The target is dTDP-4-dehydrorhamnose 3,5-epimerase from Alphaproteobacteria.

Target sequence: MDARAFNIAGPLELTPVRHGDARGYFTETFNLAKANAAGVAETEWVQDNQSFSAPAFTLRGLHFQLPPFAQAKIVRVLKGRIFDVAVDLRRASKTFGQWVGVELSAEKFNQLYVPRGFAHGFLTLEPDVLVAYKVSHYYSGAHDRSLSWADASLGIAWPLPEGVSPVLSAKDAAAPKLEALQDELKEAW

Starting binder sequence: QAYLSSAQREEEIEFIERQLRRVRRRRARRARKRGGKKSKEELDDEAYEAKLERQLRVLQQQQQ

Co-folded model of the target and the binder:
């Protein structure tokens, strides 16, 4: 397993080894011991999720859960490609409000580790994309939060073609901006 | 291939230590007020503290 850090502390791009022969390939998509050796801090991964997005340029996010139901995620693509984003929500961090983005694809076999204290979202870059991800804590509706994908203070460089708006749920389209979340983030992170 | 730098690892440790202080403080307050069985909120915080302690150990074992 290869790991690449970003200029924000915490997130990692993880690329498992692919073992190929005449039949195709085998890849170990998750190994806890190898993930921990690479810098993934969580020791428990309790729920796996999958999404299918039919339209190109479907945007899901940005999402996080508050303590004590805070989630880390490891995100991979089963089919197609996405632009995957993590936004630093840790109030004491020198990179608070900054983001990392990476293209994940079935072809690359790369993954993004999103630590607790980050908001997560992605934009699909083609039709019919399958995304799978592991989370380090169960879903909690009471702790689930959204952050606006389009918040100008974040300045996320979504690779949308000129004149294209993303396909969003009503919830994601109506998500609050970072400024509206500041008091709650101060108590959480 | 580059893993977390020593500086980045220390930032992650400090973040977890801050979270531990917050959850421990909250648990102590609830314990002083409790007359009987632990509430769901107390059990959730107990589990969270244990998760944070394990995570801290993982990062500390990899310090350079």
């Amino acid at each position: 397993m290869d790991a690449r850090a970003f200029n924000i502390a915490g997130p990692l791009e993880l690329t498992p080894v692919r073992h190929g022969d005449a039949r195709g390939y085998f890849t170990e998509t998750f190994n806890l011991a190898k993930a921990n050796a690479a810098g993934v801090a969580e020791t428990e991964w309790v729920q796996d999720n999958q999404s299918f997005s039919a339209p190109a340029f479907t945007l899901r996010g940005l999402h996080f859960q508050l303590p004590p139901f805070a989630q880390a995620k490891i995100v991979r693509v089963l089919k197609g490609r996405i632009f995957d984003v993590a936004v630093d929500l840790r109030r004491a961090s020198k990179t608070f409000g900054q983001w990392v983005g990476v293209e994940l694809s079935a072809e690359k076999f790369n993954q993004l580790y999103v630590p607790r204290g980050f908001a997560h979202g992605f934009l699909t870059l083609e039709p019919d994309v399958l995304v799978a991800y592991k989370v380090s804590h169960y879903y909690s509706g009471a702790h689930d939060r959204s952050l606006s994908w389009a918040d100008a203070s974040l300045g996320i460089a979504w690779p949308l073609p000129e004149g294209v708006s993303p396909v969003l749920s009503a919830k994601d389209a109506a998500a609050p901006k970072l400024e509206a979340l500041q008091d709650e983030l101060k108590e959480a992170w | 291939q580059a893993y977390l730098s020593s500086a980045q690892r220390e930032e992650e440790i400090e973040f977890i230590e801050r979270q531990l202080r917050r959850v421990r403080r909250r648990r102590a307050r609830r314990a002083r007020k409790r007359g009987g069985k632990k509430s769901k909120e107390e059990l959730d915080d107990e589990a969270y503290e244990a998760k944070l302690e394990r995570q801290l150990r993982v990062l500390q074992q990899q310090q350079q």

Every structure and binding outcome here comes from prediction, and none has been measured.

## Step 1: Tyr48

What happens when Y48I replaces an aromatic ring in the binder's second helix? Tyr48 lies against the target's Pro67 and Pro68. Computed binding goes down sharply, and the variant cannot be placed reliably on the target. Aromatic rings stack well on prolines, and the shorter, branched isoleucine probably cannot cover the same surface.

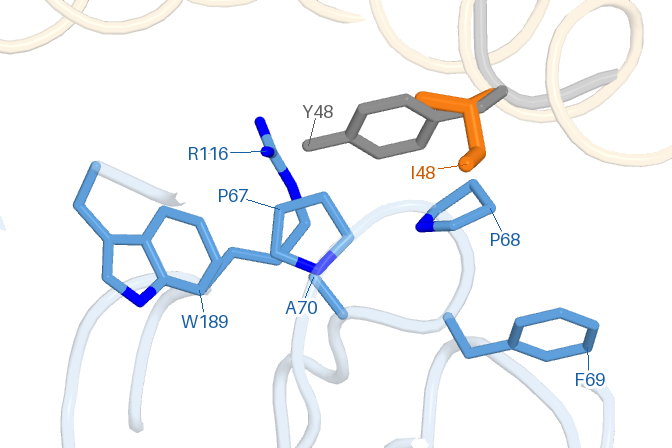
Y48I laid onto the parent's pose near target Pro67 and Pro68, with the old side chain gray, the new one orange and target residues blue. The close-ups each come from a single predicted structure, whose polar contacts are dashed; the text goes by what most predictions agree on, which may be fewer bonds.

## Step 2: Ala2, Phe15 and Asp44

How does the binder respond to A2L, F15P and D44N? Ala2, in the opening loop, grazes target residues 3 to 5. Phe15, in the first helix, rests on target Arg90 and Trp189, and Asp44, in the second, on target Pro68 and Phe69. Predicted affinity is far lower, with no dependable binding geometry. Proline is a natural suspect, since it removes the ring and tends to break helices, but it is not tested alone.

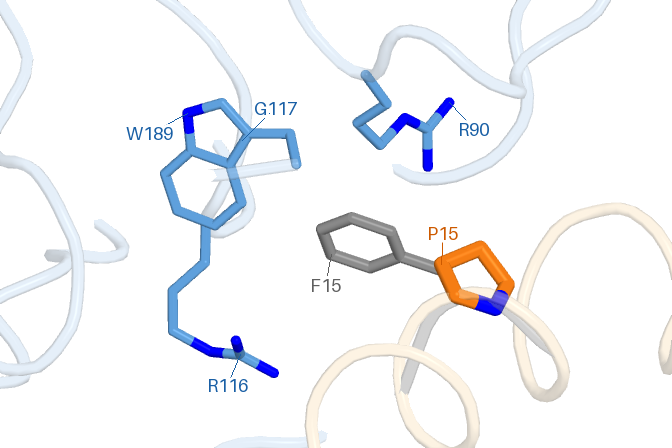
F15P laid onto the parent's pose, with target Arg90 and Trp189.

## Step 3: Glu11, Leu52 and Leu59

What comes of combining E11V, L52N and L59E? Glu11 touches target Ala9 and forms a salt bridge with target Lys94, while Leu52 brushes target Arg116 and Leu59 sits against target Ala41. The set is predicted to be strongly deleterious, and its placement is uncertain. Losing a charge pair could contribute, as could making two hydrophobic positions polar.

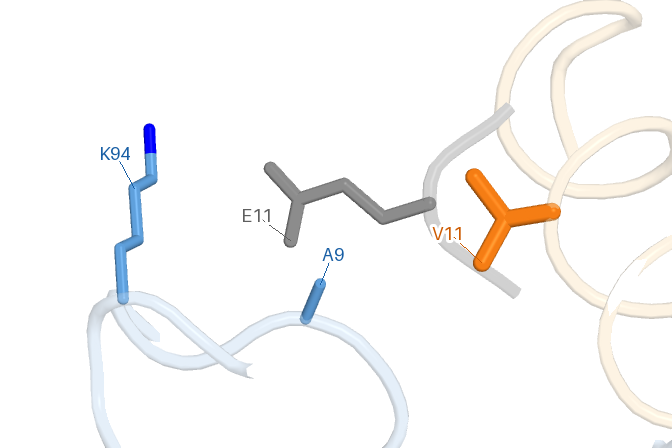
E11V beside target Ala9 and Lys94.

## Step 4: Ile16, Arg22 and Gln55

Where do I16F, R22L and Q55R lead? Ile16 has no lasting target contact. Arg22 hydrogen-bonds to the backbone of target Lys186 and Glu187, and Gln55 meets target Ala41 and Glu42 while hydrogen-bonding to target Arg116. Computed binding falls steeply, leaving no trustworthy model of the complex. Leucine's side chain cannot make those backbone bonds, and an arginine at 55 may repel target Arg116, though the effects cannot be separated.

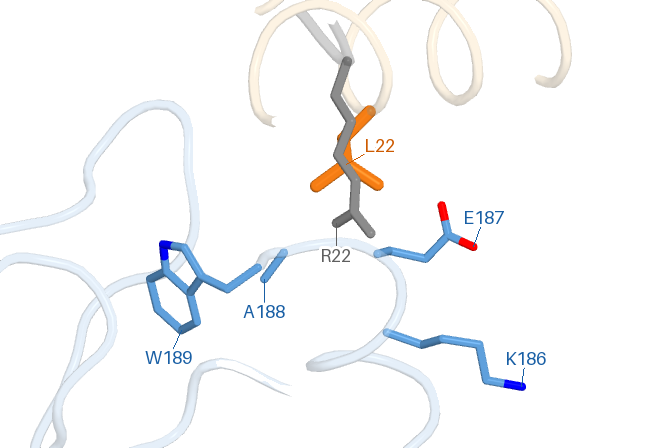
R22L near target Lys186 and Glu187.

## Step 5: Ala2

What does A2L do by itself? The parent's Ala2 makes only glancing contact with target Ala3, Arg4 and Ala5. The change is predicted to be neutral, and the parent is kept. Leucine skims the same residues, so its extra bulk apparently finds nothing to fill. This suggests that the loss in step 2 came from F15P, D44N or both.

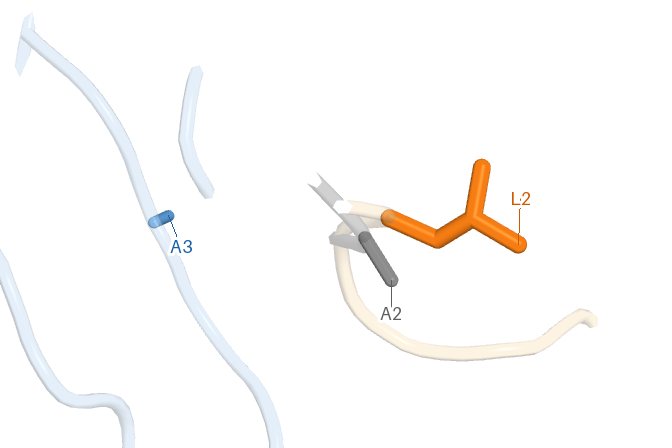
A2L next to target Ala3.

## Step 6: Gln1, Arg22 and Val58

How do Q1E, R22A and V58I fare together? Gln1 is in faint contact with target Ala3, Arg22 holds the backbone of target Lys186 and Glu187, and Val58 leans on target Asn36. Predicted affinity is lower. Glu1 only grazes target Ala3 and Arg4, and Ala22 makes no stable contact. Ile58 shifts to target Ala41 and Thr43, and binder Gln55 loses touch with target Glu42. The missing Arg22 hydrogen bonds are a plausible cause, consistent with step 4, but the repacking around position 58 may also matter.

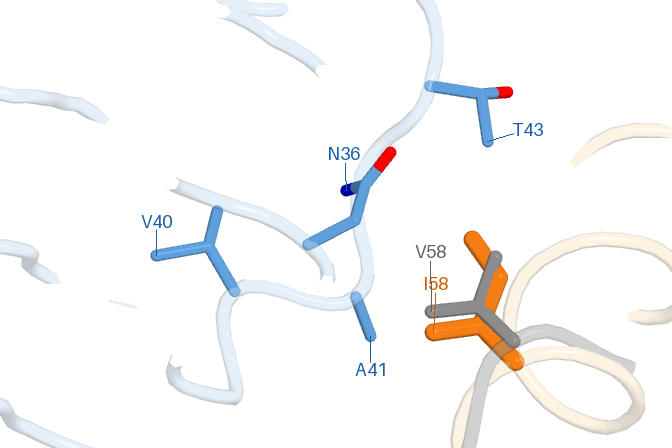
V58I among target Asn36, Val40, Ala41 and Thr43.

## Step 7: Glu12, Phe15 and Arg18

What follows from E12R, F15I and R18D, all in the first helix? Glu12 lies on target Gly10 and pairs with target Arg90, Phe15 contacts target Arg90 and Trp189, and Arg18 rests on target Ala92. Computed binding goes down a long way, and the prediction settles on no clear arrangement. Arg12 would face a like charge in target Arg90 just as the ring beside it disappears, which may explain part of the drop.

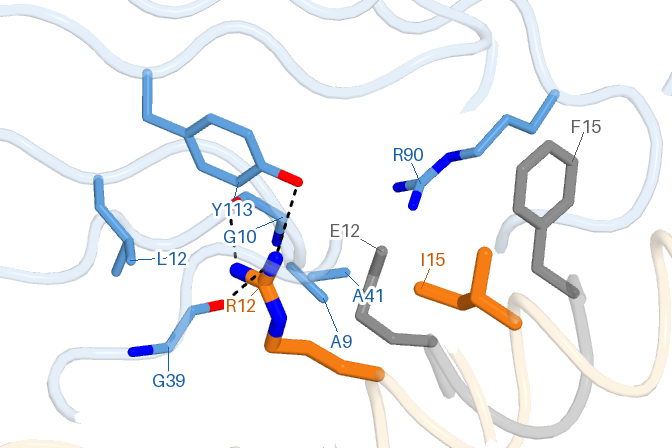
E12R and F15I near target Gly10 and Arg90.

## Step 8: Glu11

What is the effect of E11M alone? Glu11 lies against target Ala9, with its carboxylate paired to target Lys94. The change is predicted to be deleterious. Methionine keeps the Ala9 contact and touches Lys94, but it cannot form a salt bridge. Nonpolar contact seems a poor substitute for the negative charge, a reading that also fits E11V in step 3.

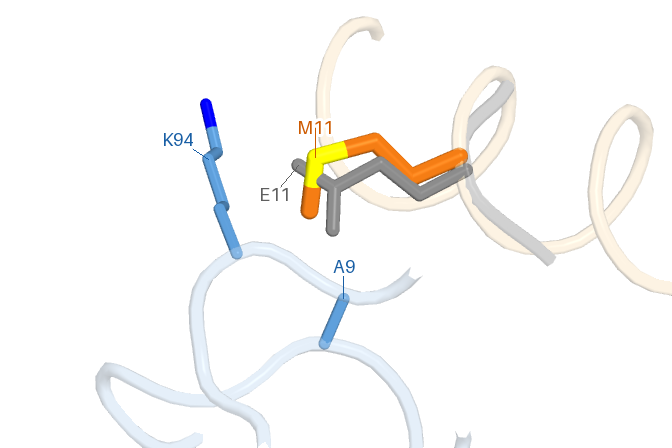
E11M with target Ala9 and Lys94.

## Step 9: Leu52

How does L52K affect the design? Leu52, in the second helix, only just reaches target Arg116. Predicted affinity is much lower, and the binder's position becomes unreliable. So slight a contact does not explain the result. Leucine's hydrophobic bulk may support the binder's own shape, which would also fit L52N in step 3, and lysine may add repulsion from target Arg116.

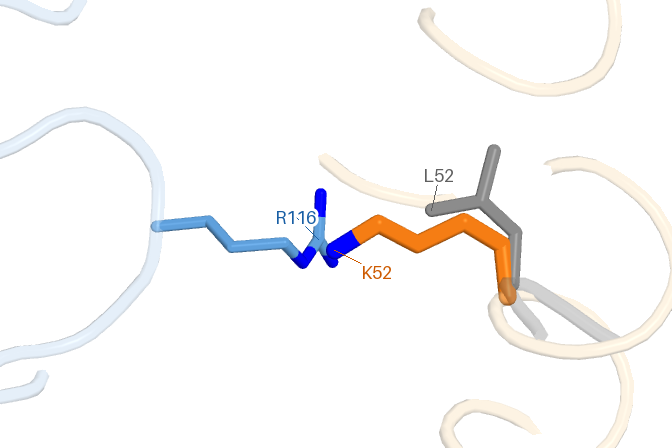
L52K laid onto the parent's pose beside target Arg116.

## Step 10: Phe15, Gln55 and Val58

What do F15D, Q55R and V58M do as a group? Phe15 sits on target Arg90 and Trp189, Gln55 contacts target Ala41, Glu42 and Arg116, and Val58 touches target Asn36. The group is predicted to be highly deleterious, with no credible docked structure. Aspartate might pair with target Arg90, but it offers little surface to target Trp189. Q55R, seen in step 4, could also be responsible.

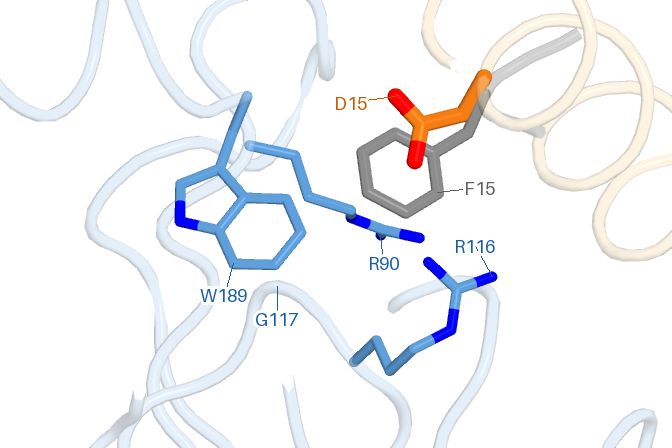
F15D laid onto the parent's pose near target Arg90 and Trp189.

## Step 11: Ala2, Glu11 and Glu12

What is the result of A2S, E11R and E12Q? Ala2 skims the start of the target chain, while Glu11 and Glu12 form salt bridges with target Lys94 and Arg90, respectively. Computed binding drops heavily, and where the binder sits is left unresolved. Both charge pairs are ruled out and a positive side chain is placed near target Lys94, so this basic patch probably prefers acidic partners.

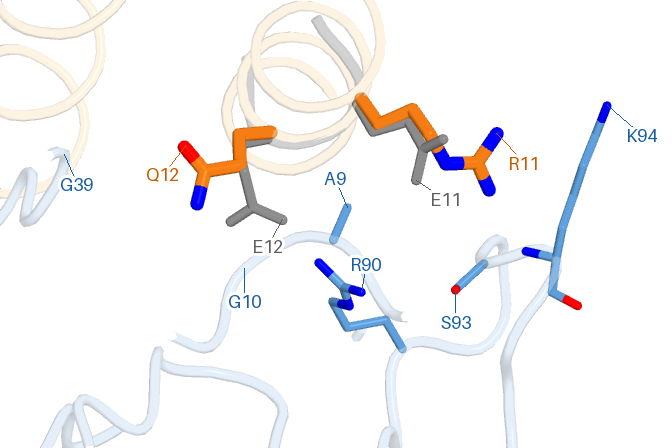
E12Q and E11R near target Arg90 and Lys94.

## Step 12: Gln55

What happens with Q55T? Gln55, in the second helix, lies against target Ala41 and Glu42 and hydrogen-bonds to target Arg116. Predicted affinity is far higher, and this variant becomes the parent. Threonine gives up Glu42 but keeps both the Ala41 contact and the bond to Arg116. Binder Gln62 also gains a hydrogen bond to the backbone of target Val40. A compact side chain with a methyl and a hydroxyl may let the helix settle more snugly, which agrees with the poor predictions for both sets containing the long Arg55.

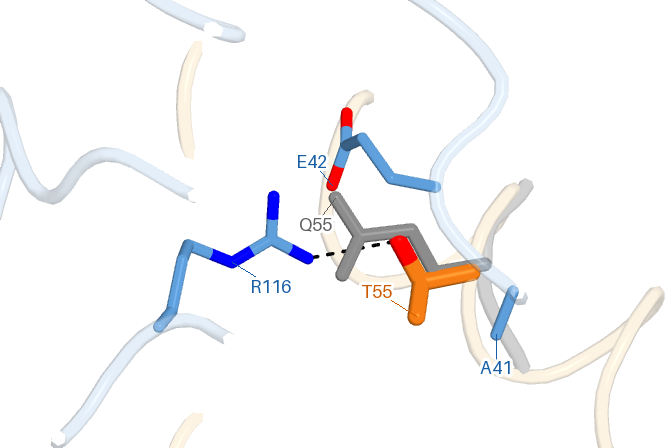
Q55T with target Ala41, Glu42 and Arg116.

## Step 13: Asp44

What difference does the extra carbon of D44E make? Binder Asp44 rests on target Pro68 and Phe69. Computed binding stays about level, so the parent retains aspartate. The glutamate keeps Phe69 but loses Pro68, while binder Arg54 picks up packing against the target's own Glu44. These small shifts may offset each other, and either acid appears acceptable.

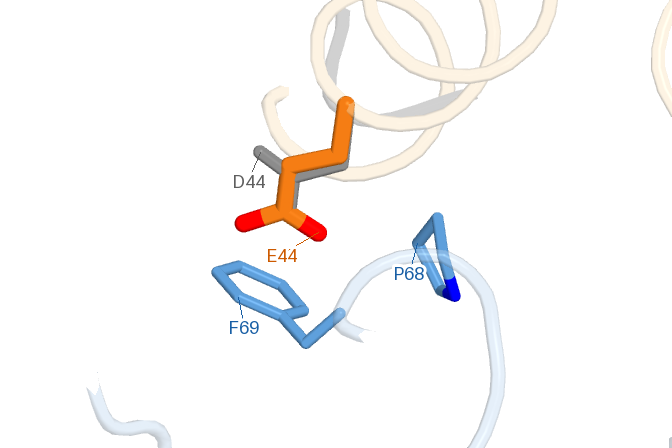
D44E beside target Pro68 and Phe69.

## Step 14: Arg9, Gln19 and Asp45

How does the parent take R9N, Q19L and D45E? Arg9 and Asp45 lightly brush target Gly39 and Pro68, respectively. Gln19 lies on target Trp189 and hydrogen-bonds to the backbone of target Ala188. Predicted affinity is much lower, and no binding mode stands out. Leucine cannot supply that hydrogen bond, but the other changes could also disturb the binder's helices, so the cause remains open.

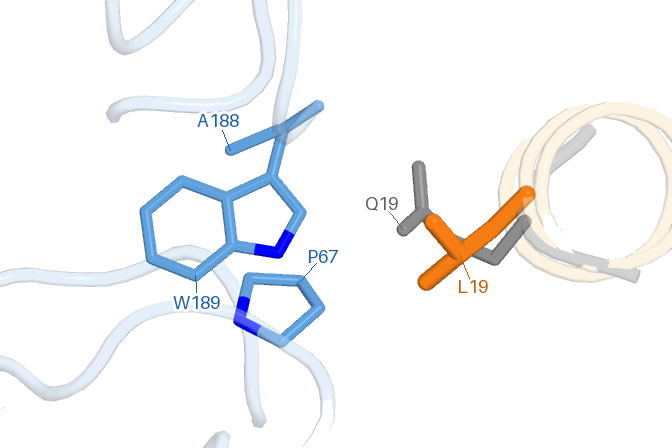
Q19L laid onto the parent's pose near target Ala188 and Trp189.

## Step 15: Leu4, Asp44 and Tyr48

What do L4K, D44G and Y48Q bring? Leu4, in the opening loop, grazes target Ala38 and Gly39, while Asp44 and Tyr48 together cover target Pro67, Pro68 and Phe69. The combination is predicted to be severely deleterious, and the modelled placement is doubtful. Given step 1, losing the tyrosine ring may be enough, and glycine could also loosen the second helix.

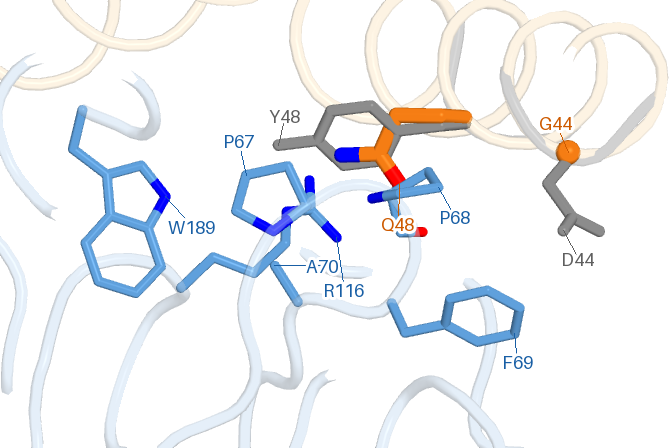
Y48Q and D44G laid onto the parent's pose by target Pro67, Pro68 and Phe69.

## Step 16: Gln1, Ala2 and Ala47

What comes of Q1K, A2S and A47D? In the parent, Ala2 just reaches target Ala3, and neither Gln1 nor Ala47 holds a steady target contact. Computed binding goes up, and all three changes are kept. Lys1 brushes target Ala3, Ser2 forms a backbone-to-backbone hydrogen bond with it, and Asp47 hydrogen-bonds to target His137.

Elsewhere, binder Tyr48 gains contact with target Ala70 and binder Arg54 packs against target Glu44. Binder Lys51 loses its salt bridge to that glutamate and its bond to the backbone of target Ser136. The new hydrogen bonds may outweigh these losses, but no single change can be credited.

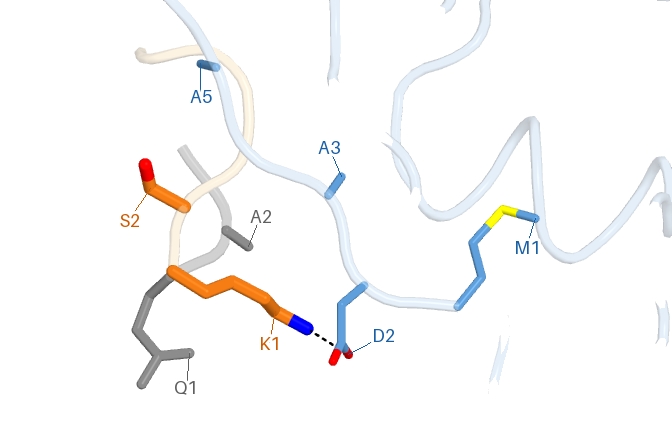
A2S and Q1K near target Met1, Asp2, Ala3 and Ala5.

## What the predictions favor

The best design carries Q1K, A2S, A47D and Q55T, and its predicted affinity is far higher than that of the starting binder.

Its sequence is: KSYLSSAQREEEIEFIERQLRRVRRRRARRARKRGGKKSKEELDDEDYEAKLERTLRVLQQQQQ

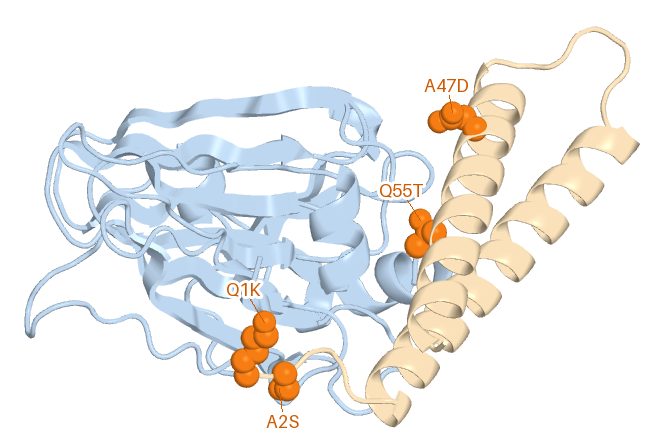
The final complex, with the target pale blue, the binder pale orange and side chains that differ from the start as orange spheres.

On the binder's second helix, the clearest preferences come from single changes: aromatic Tyr48 against target Pro67 and Pro68, hydrophobic Leu52, and compact Thr55 between target Ala41 and Arg116. Position 44 accepts either acid. Asp47 reaches target His137, Arg54 pairs with target Glu44, and Val58, Leu59 and Gln62 cover the target stretch from Asn36 to Ala41.

On the first helix, the predictions favor Glu11, although its salt bridge to target Lys94 is not seen in the final model. Evidence from combined changes also supports acidic Glu12 facing target Arg90, aromatic Phe15 on target Arg90 and Trp189, and Arg22 donating hydrogen bonds to the backbone of target Lys186 and Glu187. In the opening loop, Ser2 binds through its backbone, and a bulkier leucine there brings no predicted gain.

The predictions argue against removing the rings at binder positions 15 and 48, neutralizing the acids at 11 and 12, putting proline or glycine into the helices, and placing positive side chains close to target Arg90, Lys94 or Arg116.